The target, a DUF1048 domain-containing protein from Lactobacillaceae: MTDIKNSIHNMLADKKRYKQFLKDTQALPVPYAETVNALTKYIWNFAGSGAAMEVLEEVLHIFQESSVENVSVRQIVGEDPVEFAENIMAQYPEQLWLIKYRNRLRQKVAEAEKL

The starting antibody Fv: VH: DVQLQESGPSLVKPSQTLSLTCSVTGDSKRIKLLSWIRKFPGNRLEYMGYVFYNGDTYYNPSLKSRISITRDTSKNQYYLDLNSVTTEDTATYYCANGPRGYWGQGTLVTVSA VL: DIVLTQSPATLSVTPGNSVSLSCRASQSVSNYLHWYQQKSHESPRLLIKFASQLMSGIPSRFSGSGSGTDFTLSINSVETEDFGMYFCQQAYDDPKTFGGGTKLEIK

This is the structural model for those sequences.
Amino acid sequence: MTDIKNSIHNMLADKKRYKQFLKDTQALPVPYAETVNALTKYIWNFAGSGAAMEVLEEVLHIFQESSVENVSVRQIVGEDPVEFAENIMAQYPEQLWLIKYRNRLRQKVAEAEKL
Amino acid sequence: DVQLQESGPSLVKPSQTLSLTCSVTGDSKRIKLLSWIRKFPGNRLEYMGYVFYNGDTYYNPSLKSRISITRDTSKNQYYLDLNSVTTEDTATYYCANGPRGYWGQGTLVTVSA
Amino acid sequence: DIVLTQSPATLSVTPGNSVSLSCRASQSVSNYLHWYQQKSHESPRLLIKFASQLMSGIPSRFSGSGSGTDFTLSINSVETEDFGMYFCQQAYDDPKTFGGGTKLEIK
Repeated sequence: MTDIKNSIHNMLADKKRYKQFLKDTQALPVPYAETVNALTKYIWNFAGSGAAMEVLEEVLHIFQESSVENVSVRQIVGEDPVEFAENIMAQYPEQLWLIKYRNRLRQKVAEAEKL
Repeated sequence: DVQLQESGPSLVKPSQTLSLTCSVTGDSKRIKLLSWIRKFPGNRLEYMGYVFYNGDTYYNPSLKSRISITRDTSKNQYYLDLNSVTTEDTATYYCANGPRGYWGQGTLVTVSA
Repeated sequence: DIVLTQSPATLSVTPGNSVSLSCRASQSVSNYLHWYQQKSHESPRLLIKFASQLMSGIPSRFSGSGSGTDFTLSINSVETEDFGMYFCQQAYDDPKTFGGGTKLEIK
């Protein structure tokens, strides 16, 4: 029951954070807002409990700073927006289930190579 | 929160290189863009350039090949080098993350013979 | 370079009164116009981004308006801590430029 109660509390807190995130995203100039929206949809595919919000907030912070200085979307994300997103997600390997499993695969193969 | 502090010489001779350091303390991960801005006598501000979190730089064309902005992420330090200075480069130099409102105190650099 | 012209250069006001500071751009900067405050012996502080978006922690007596070439910073009921220099800055085109500033002083 304690674990279930903590899980419910975390979901409610994440819902409030996500609503704020969406509001802050809509406050960006249109090209930046649309880019963050696309990245959000991509990043949600890697969601674990609570972990996606840290990644989304990091993305938002990069775009918030960049927009004020008129750094273009292309300069922010580079040639591959998937690579951009995954480089940020890699900073949270224990919190995102797909990144966790990618790293686990790399580790297991490296260990197997030494047998 | 984040704090920025400029350091370096207060006096530089003409034709030399002005070199300044910006030290970042606190939550340095919040800094995605670090700018150098200078304030001339008479309160005129000039945006000198920035370094972005991915290493990309922008330099004001008026400073062209004279300016270099670099960083050492392991030390949480950013550097300004301005070559071939003249008395026209006398100013208070600031490092800043303008978008989030983090500015250093500024350091006055005087260029004189 | 985009020139930002601030007026007046000096504005004297009695605390409690309201003021408006002007910033005009030599060409359109869309809404990429930001307002800074710099008090004596302090670093500049960002008040408003994108012409009208108030920064967190800035009192609601500050507001900004305008787009394109004509921008206004308004201060309702000026308080004693509001005295100092105010600069507009454009980030629409490179190089990014600042206005010459407006000094807000006690009357």

The site is largely helical, with acidic Glu58, Glu65 and Glu69 among hydrophobic Ile62, Val68, Val71 and Ile76. Antibody residues are marked HC (heavy chain) or LC (light chain) and numbered sequentially along each chain; unmarked residues are the target's. Every structure here is predicted, and each verdict on binding is computed from those models, not measured.

## HC position 99

What happens when we change HC proline 99 to tyrosine, in CDR-H3? The candidate is predicted to bind better and becomes the parent sequence. Proline rests against Glu65, Val68 and Glu69. Tyrosine gives up Glu69 but reaches Gln64 and hydrogen bonds to it, which apparently outweighs the loss of the neighbouring salt bridge from HC Arg100 to Glu65.

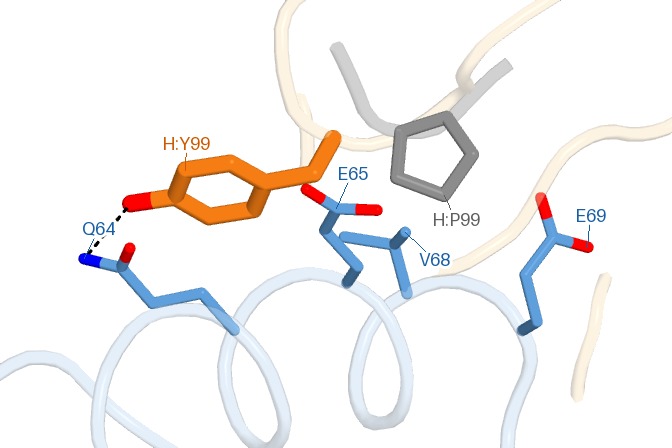
HC proline 99 (gray) to tyrosine (orange), with target Gln64, Glu65, Val68 and Glu69 in blue. These views use one predicted model apiece and draw its polar contacts as dashes; a bond that most other predictions lack is treated as absent in the text.

## LC positions 49 and 96

What about LC lysine 49 to alanine in the framework, with LC lysine 96 to aspartate in CDR-L3? The pair is predicted to impair binding and is dropped. LC Lys49 only grazes Val68, whereas LC Lys96 lies against Glu69 and hydrogen bonds to its backbone. Aspartate puts a negative charge beside that glutamate, making repulsion the likelier cause.

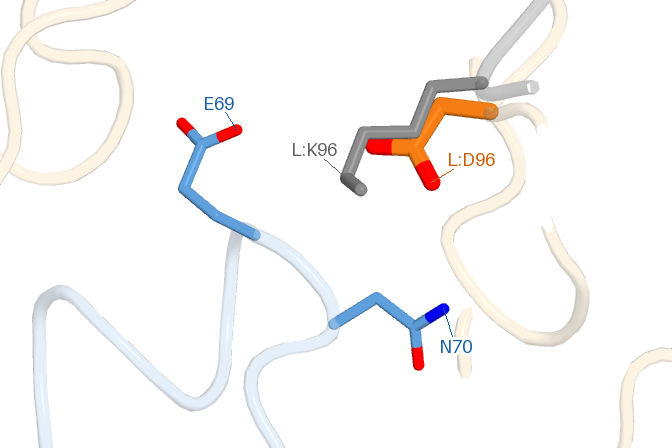
LC lysine 96 to aspartate, with Glu69 and Asn70.

## HC 56 and LC 92

How does HC aspartate 56 to arginine fare alongside LC tyrosine 92 to phenylalanine? Predicted binding is about the same, so the parent sequence stays. The arginine reaches from CDR-H2 to hydrogen bond with the Gln75 backbone, without evident benefit. LC 92 bonds to Asn70 through its own backbone, which needs no tyrosine hydroxyl.

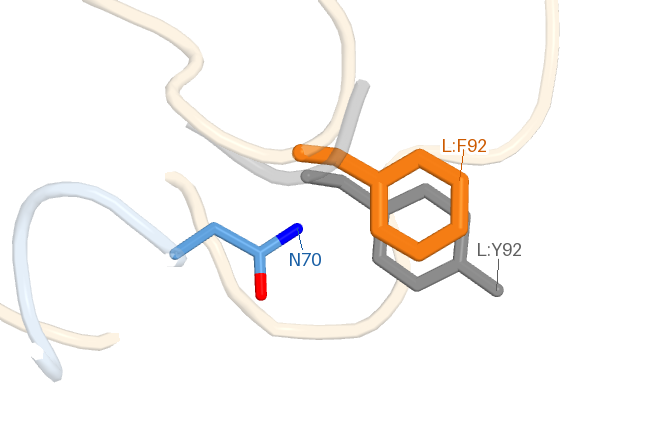
LC tyrosine 92 to phenylalanine, beside Asn70.

## CDR-H1 and CDR-L1

Suppose we change HC isoleucine 31 to tryptophan and LC tyrosine 32 to phenylalanine? The candidate comes out level in the prediction and is not kept. Despite its bulk, tryptophan only brushes Glu65, as isoleucine does, and the LC ring leans on Asn70 with or without its hydroxyl.

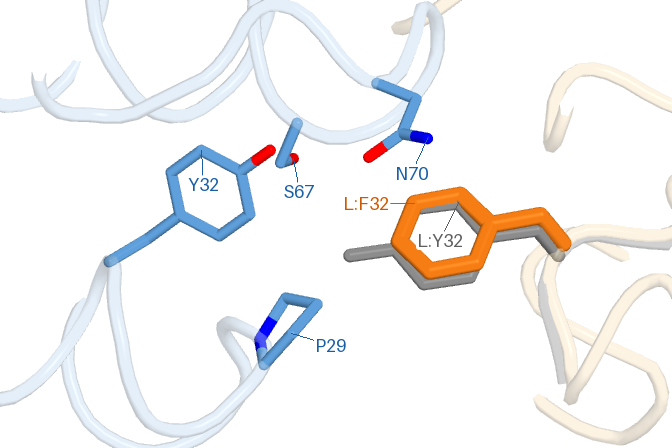
LC tyrosine 32 to phenylalanine, with the target's Pro29, Tyr32, Ser67 and Asn70.

## HC 56 and LC 92 revisited

What do HC aspartate 56 to threonine and LC tyrosine 92 to serine bring? The prediction hardly moves, and the parent sequence stands. Neither residue at HC 56 holds a steady contact. Serine preserves the backbone bond to Asn70, suggesting that the whole ring at LC 92 is dispensable.

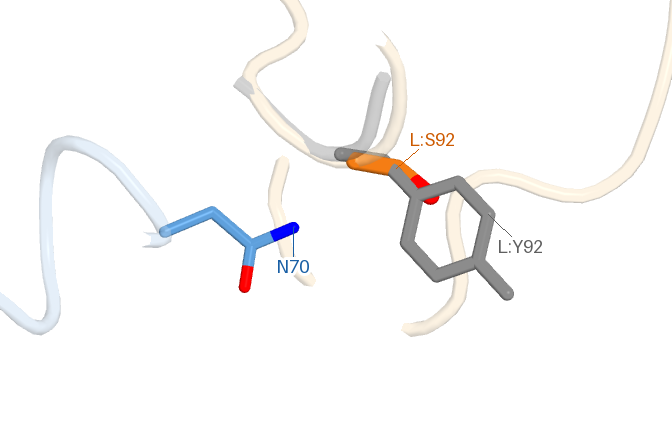
LC tyrosine 92 to serine, beside Asn70.

## HC 56, HC 98 and LC 50

Where do HC aspartate 56 to arginine, HC glycine 98 to proline and LC phenylalanine 50 to proline leave us? This candidate is predicted to bind more weakly and is set aside. In CDR-L2, the phenylalanine spans Pro29, Ser67 and Val68, while proline reaches only Val68. HC Pro98 meets Glu69, but LC His34 loses its hydrogen bond to the Val68 backbone. Either the missing ring or the backbone constraints of proline could be responsible.

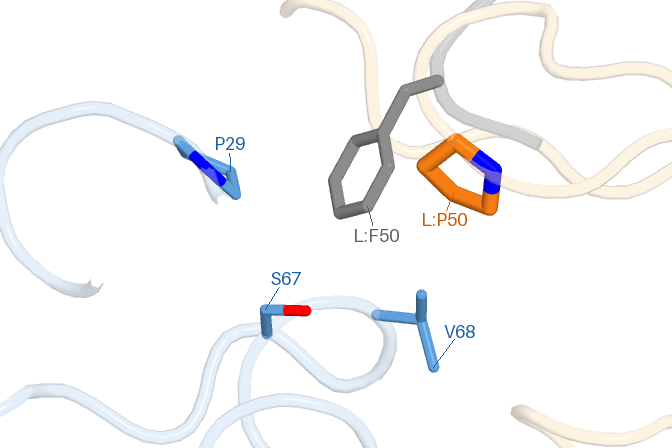
LC phenylalanine 50 to proline, with Pro29, Ser67 and Val68.

## HC positions 52 and 100

What follows from HC phenylalanine 52 to isoleucine with HC arginine 100 to histidine? The pair comes out ahead in the prediction, and both replacements join the parent sequence. Histidine hydrogen bonds to Glu65, where arginine no longer has a steady contact. Isoleucine trades Ile62, Ser66 and Ile76 for Val71, while neighbouring HC Tyr53 takes up Ile76 and bonds to its backbone. Either change may supply the gain.

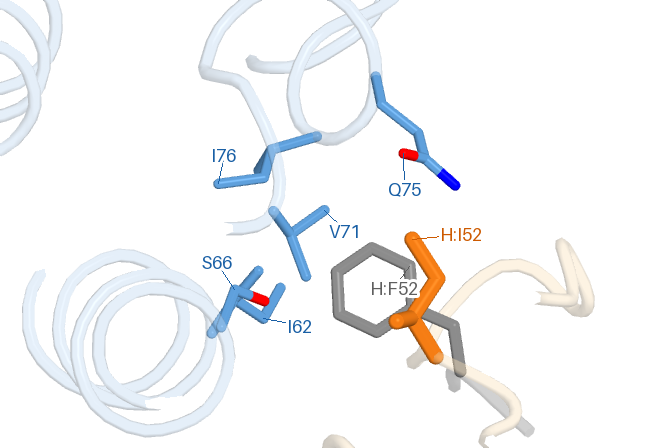
HC phenylalanine 52 to isoleucine, with Ile62, Ser66, Val71 and Ile76.

## HC 52, HC 100 and LC 96

And if we change HC isoleucine 52 to aspartate, HC histidine 100 to phenylalanine and LC lysine 96 to alanine? The candidate is predicted to bind far worse and is discarded. It cannot be placed reliably on the target, so only the old contacts guide us. Aspartate would put charge against hydrophobic Val71, phenylalanine cannot hydrogen bond to Glu65, and alanine offers Glu69 little surface.

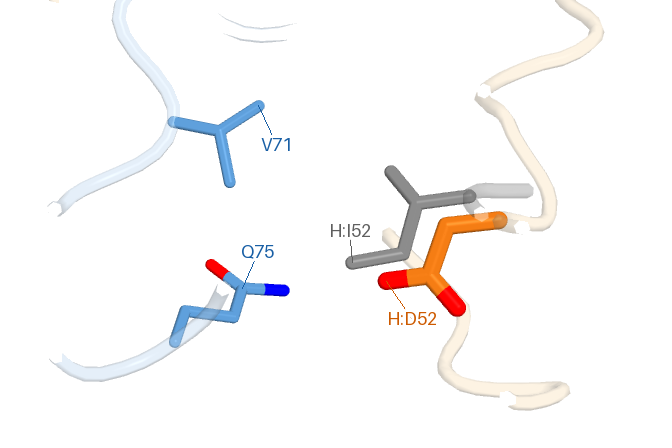
HC isoleucine 52 to aspartate, overlaid on the parent's pose, with Val71 and Gln75.

## LC position 94

What does LC aspartate 94 to glutamine do alone? It leaves predicted binding essentially unchanged and is not adopted. Neither side chain at this CDR-L3 position steadily engages the target, so removing the charge seems to matter little here.

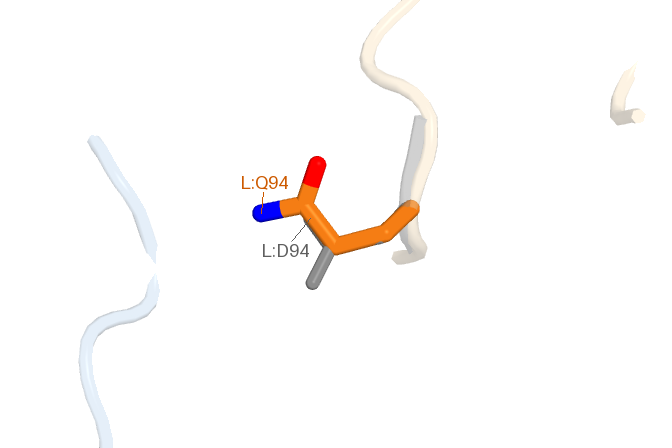
LC aspartate 94 to glutamine, with no target residue near enough to draw.

## HC positions 29, 50 and 99

How do HC lysine 29 to arginine, HC tyrosine 50 to valine and HC tyrosine 99 to leucine compare with the parent sequence? They come out behind in the prediction and are dropped. HC 29 stays off the target. Valine loses the ring's contacts with Glu69 and Val71, while leucine loses Val68 and the Gln64 hydrogen bond. HC His100 also releases Glu65. The smaller aliphatic side chains probably lack the tyrosines' reach.

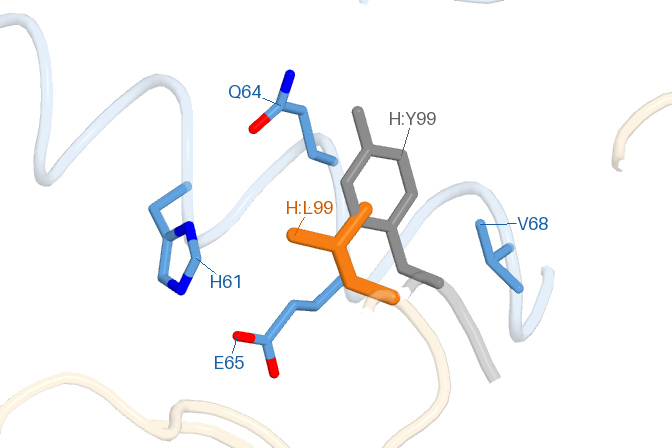
HC tyrosine 99 to leucine, with His61, Gln64, Glu65 and Val68.

## HC 33 and LC 91

What would you expect from HC leucine 33 to lysine and LC alanine 91 to arginine? Binding is predicted to be much weaker, and the parent sequence stays. Both original side chains sit against Glu69, and the leucine's backbone bonds to Glu65. No dependable model of the new complex emerges. Positive charges might seem suited to this acidic site, but perhaps these long side chains have no room.

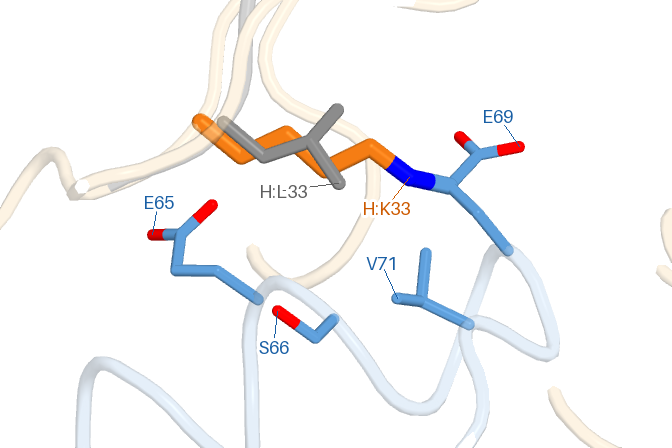
HC leucine 33 to lysine, with Glu65, Ser66, Glu69 and Val71.

## LC positions 55, 94 and 96

What comes of combining LC methionine 55 to glutamine, LC aspartate 94 to glutamine and LC lysine 96 to leucine? Together they are predicted to improve binding, and all three carry forward. LC 55 makes no steady contact. Leucine still lies against Glu69, while LC Gln94 takes over lysine's hydrogen bond to that backbone and also bonds to the backbone of Asn70. HC Ser35 gains a bond to Glu69, and HC Tyr50 one to Gln75. Since LC Gln94 changes little alone, its new role may depend on the leucine.

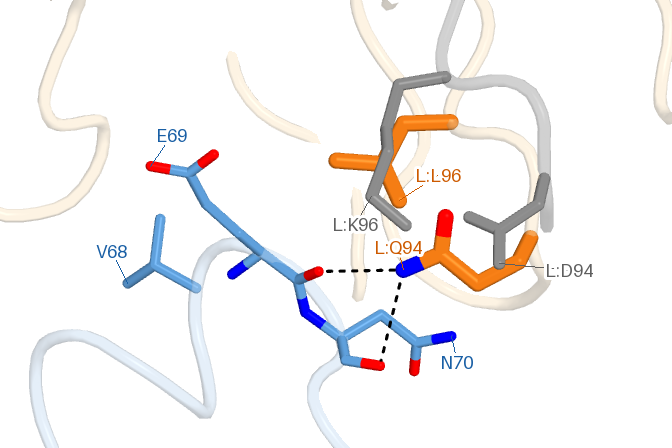
LC lysine 96 to leucine and LC aspartate 94 to glutamine, with Val68, Glu69 and Asn70.

## HC positions 32 and 97

How about HC lysine 32 to leucine with HC asparagine 97 to isoleucine? This candidate falls far behind in the prediction and is not kept. The CDR-H1 lysine forms a salt bridge with Glu58, and both its backbone and the CDR-H3 asparagine hydrogen bond to Glu65. These bonds vanish with the hydrophobic replacements. HC Arg30 picks up Glu58, apparently without making good the loss.

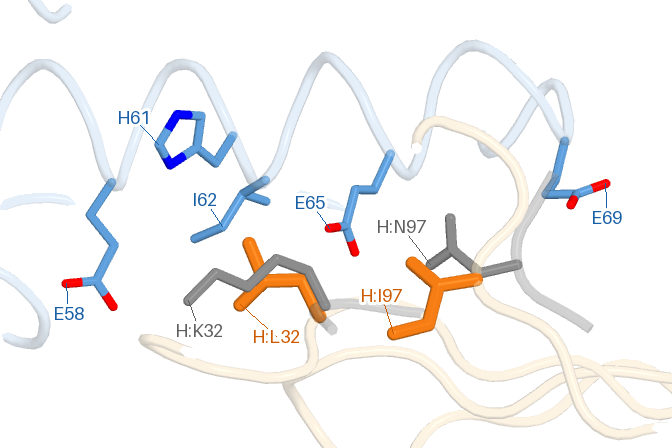
HC lysine 32 to leucine and HC asparagine 97 to isoleucine, with Glu58, His61, Ile62 and Glu65.

## HC 31, HC 98 and LC 50

What is the effect of HC isoleucine 31 to valine, HC glycine 98 to arginine and LC phenylalanine 50 to methionine? They are predicted to impair binding severely, so the parent sequence holds. HC 31 remains peripheral. Arginine forms a salt bridge with Glu69, but that glutamate loses hydrogen bonds from the glycine backbone and HC Ser35. Methionine keeps Val68 and loses Pro29 and Ser67. A new charge pair seemingly cannot repay the disturbed fit.

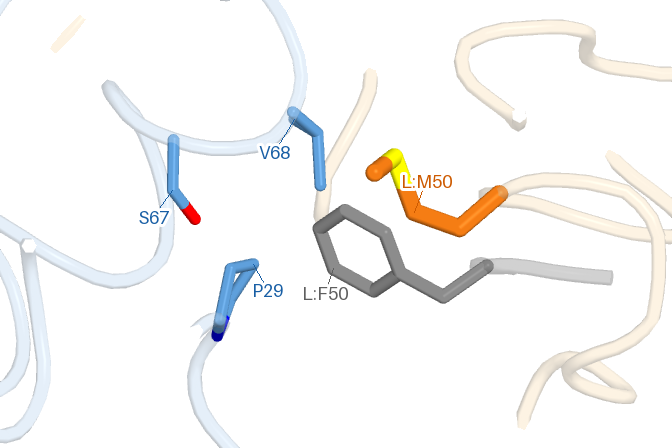
LC phenylalanine 50 to methionine, with Pro29, Ser67 and Val68.

## HC position 33

Which way does HC leucine 33 to isoleucine move the prediction? Neither way appreciably, and leucine stays. Isoleucine retains the backbone bond to Glu65 and the contact with Glu69, and adds packing against Glu65. A hydrophobic side chain of this size seems to serve with either branching pattern.

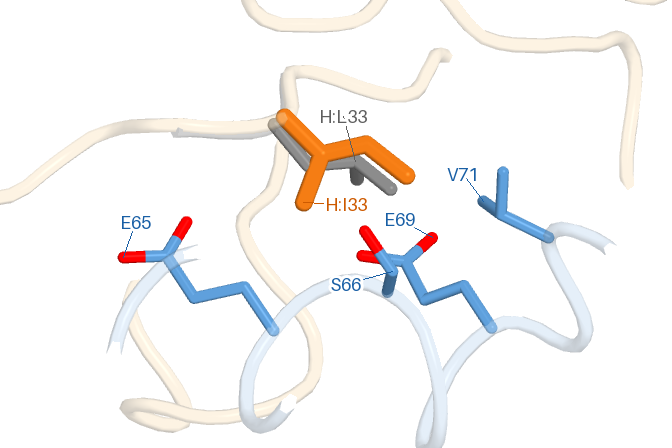
HC leucine 33 to isoleucine, with Glu65, Ser66, Glu69 and Val71.

## HC positions 32, 52 and 97

Suppose we try HC lysine 32 to histidine, HC isoleucine 52 to glutamine and HC asparagine 97 to methionine? The candidate is predicted to bind far more weakly and is discarded. Histidine offers Glu58 a hydrogen bond in place of a salt bridge, though HC Arg30 again steps in. Glutamine only skims Val71 and Gln75, where isoleucine sits snugly, and methionine loses the bond to Glu65. Any of these losses may contribute.

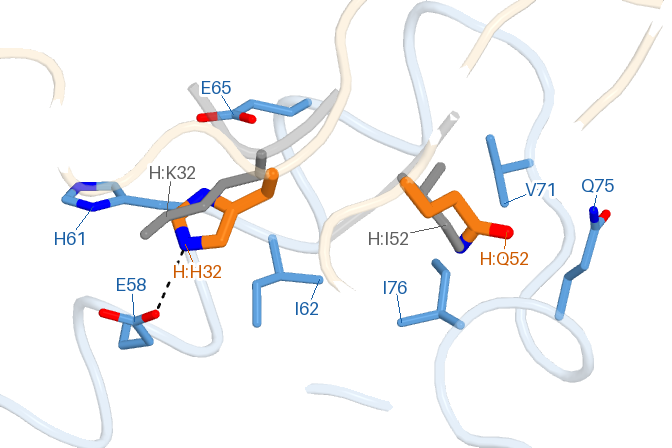
HC lysine 32 to histidine and HC isoleucine 52 to glutamine, with Glu58, Glu65, Val71 and Gln75.

## CDR-H3 and CDR-L3

Where do HC asparagine 97 to aspartate, HC tyrosine 99 to arginine and LC tyrosine 92 to phenylalanine land? This candidate is predicted to bind worse and is not adopted. Aspartate turns a hydrogen bond partner of Glu65 into a like charge, a plausible cause. Arginine still bonds to Gln64 but leaves Val68, and nearby hydrogen bonds to Glu65 and Glu69 disappear. The phenylalanine, tolerated earlier, bonds to Asn70 through its backbone.

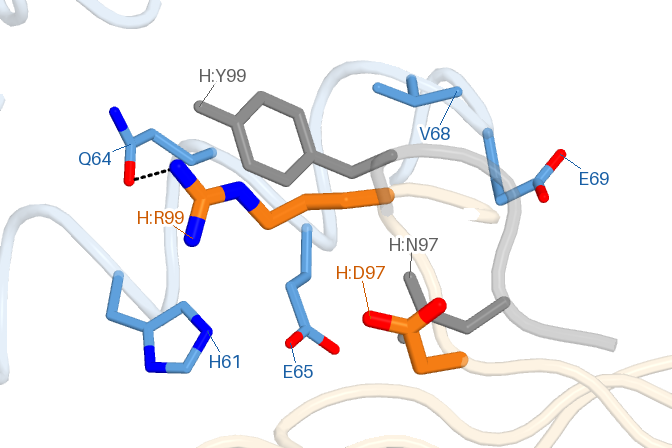
HC tyrosine 99 to arginine and HC asparagine 97 to aspartate, with Gln64, Glu65, Val68 and Glu69.

## What the target wants

The best design carries HC Ile52, HC Tyr99, HC His100, LC Gln55, LC Gln94 and LC Leu96. Its interface is confidently modelled, and it is predicted to bind far more tightly than the start.

Its sequence: VH: DVQLQESGPSLVKPSQTLSLTCSVTGDSKRIKLLSWIRKFPGNRLEYMGYVIYNGDTYYNPSLKSRISITRDTSKNQYYLDLNSVTTEDTATYYCANGYHGYWGQGTLVTVSA VL: DIVLTQSPATLSVTPGNSVSLSCRASQSVSNYLHWYQQKSHESPRLLIKFASQLQSGIPSRFSGSGSGTDFTLSINSVETEDFGMYFCQQAYDQPLTFGGGTKLEIK

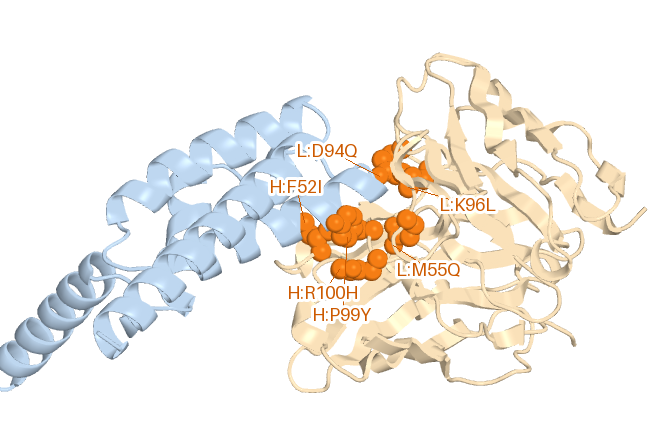
The whole complex, target pale blue and antibody pale orange, with side chains that differ from the start as orange spheres.

The predictions favor well-placed polar partners for the glutamates: positive HC Lys32 for Glu58, HC Asn97 and HC His100 for Glu65, and HC Ser35, HC Tyr47 and the HC Gly98 backbone for Glu69. Around these they favor aromatic rings, with HC Tyr99 on Gln64 and Val68, LC Phe50 across Pro29, Ser67 and Val68, HC Tyr50 on Val71 and Gln75, and HC Tyr53 on Ile62, Ile76 and Phe84. Medium aliphatic side chains suit HC 33, HC 52 and LC 96, the last accompanied by LC Gln94. HC 31 and LC 92 appear tolerant.

The predictions disfavor acids beside the glutamates at HC 97 or LC 96, hydrophobic replacements for HC Asn97, polar ones at HC 52, long cations at HC 33, HC 98 or LC 91, and removal of the rings at HC 50, HC 99 or LC 50. These cautions come from combined replacements, so each position's share remains an inference.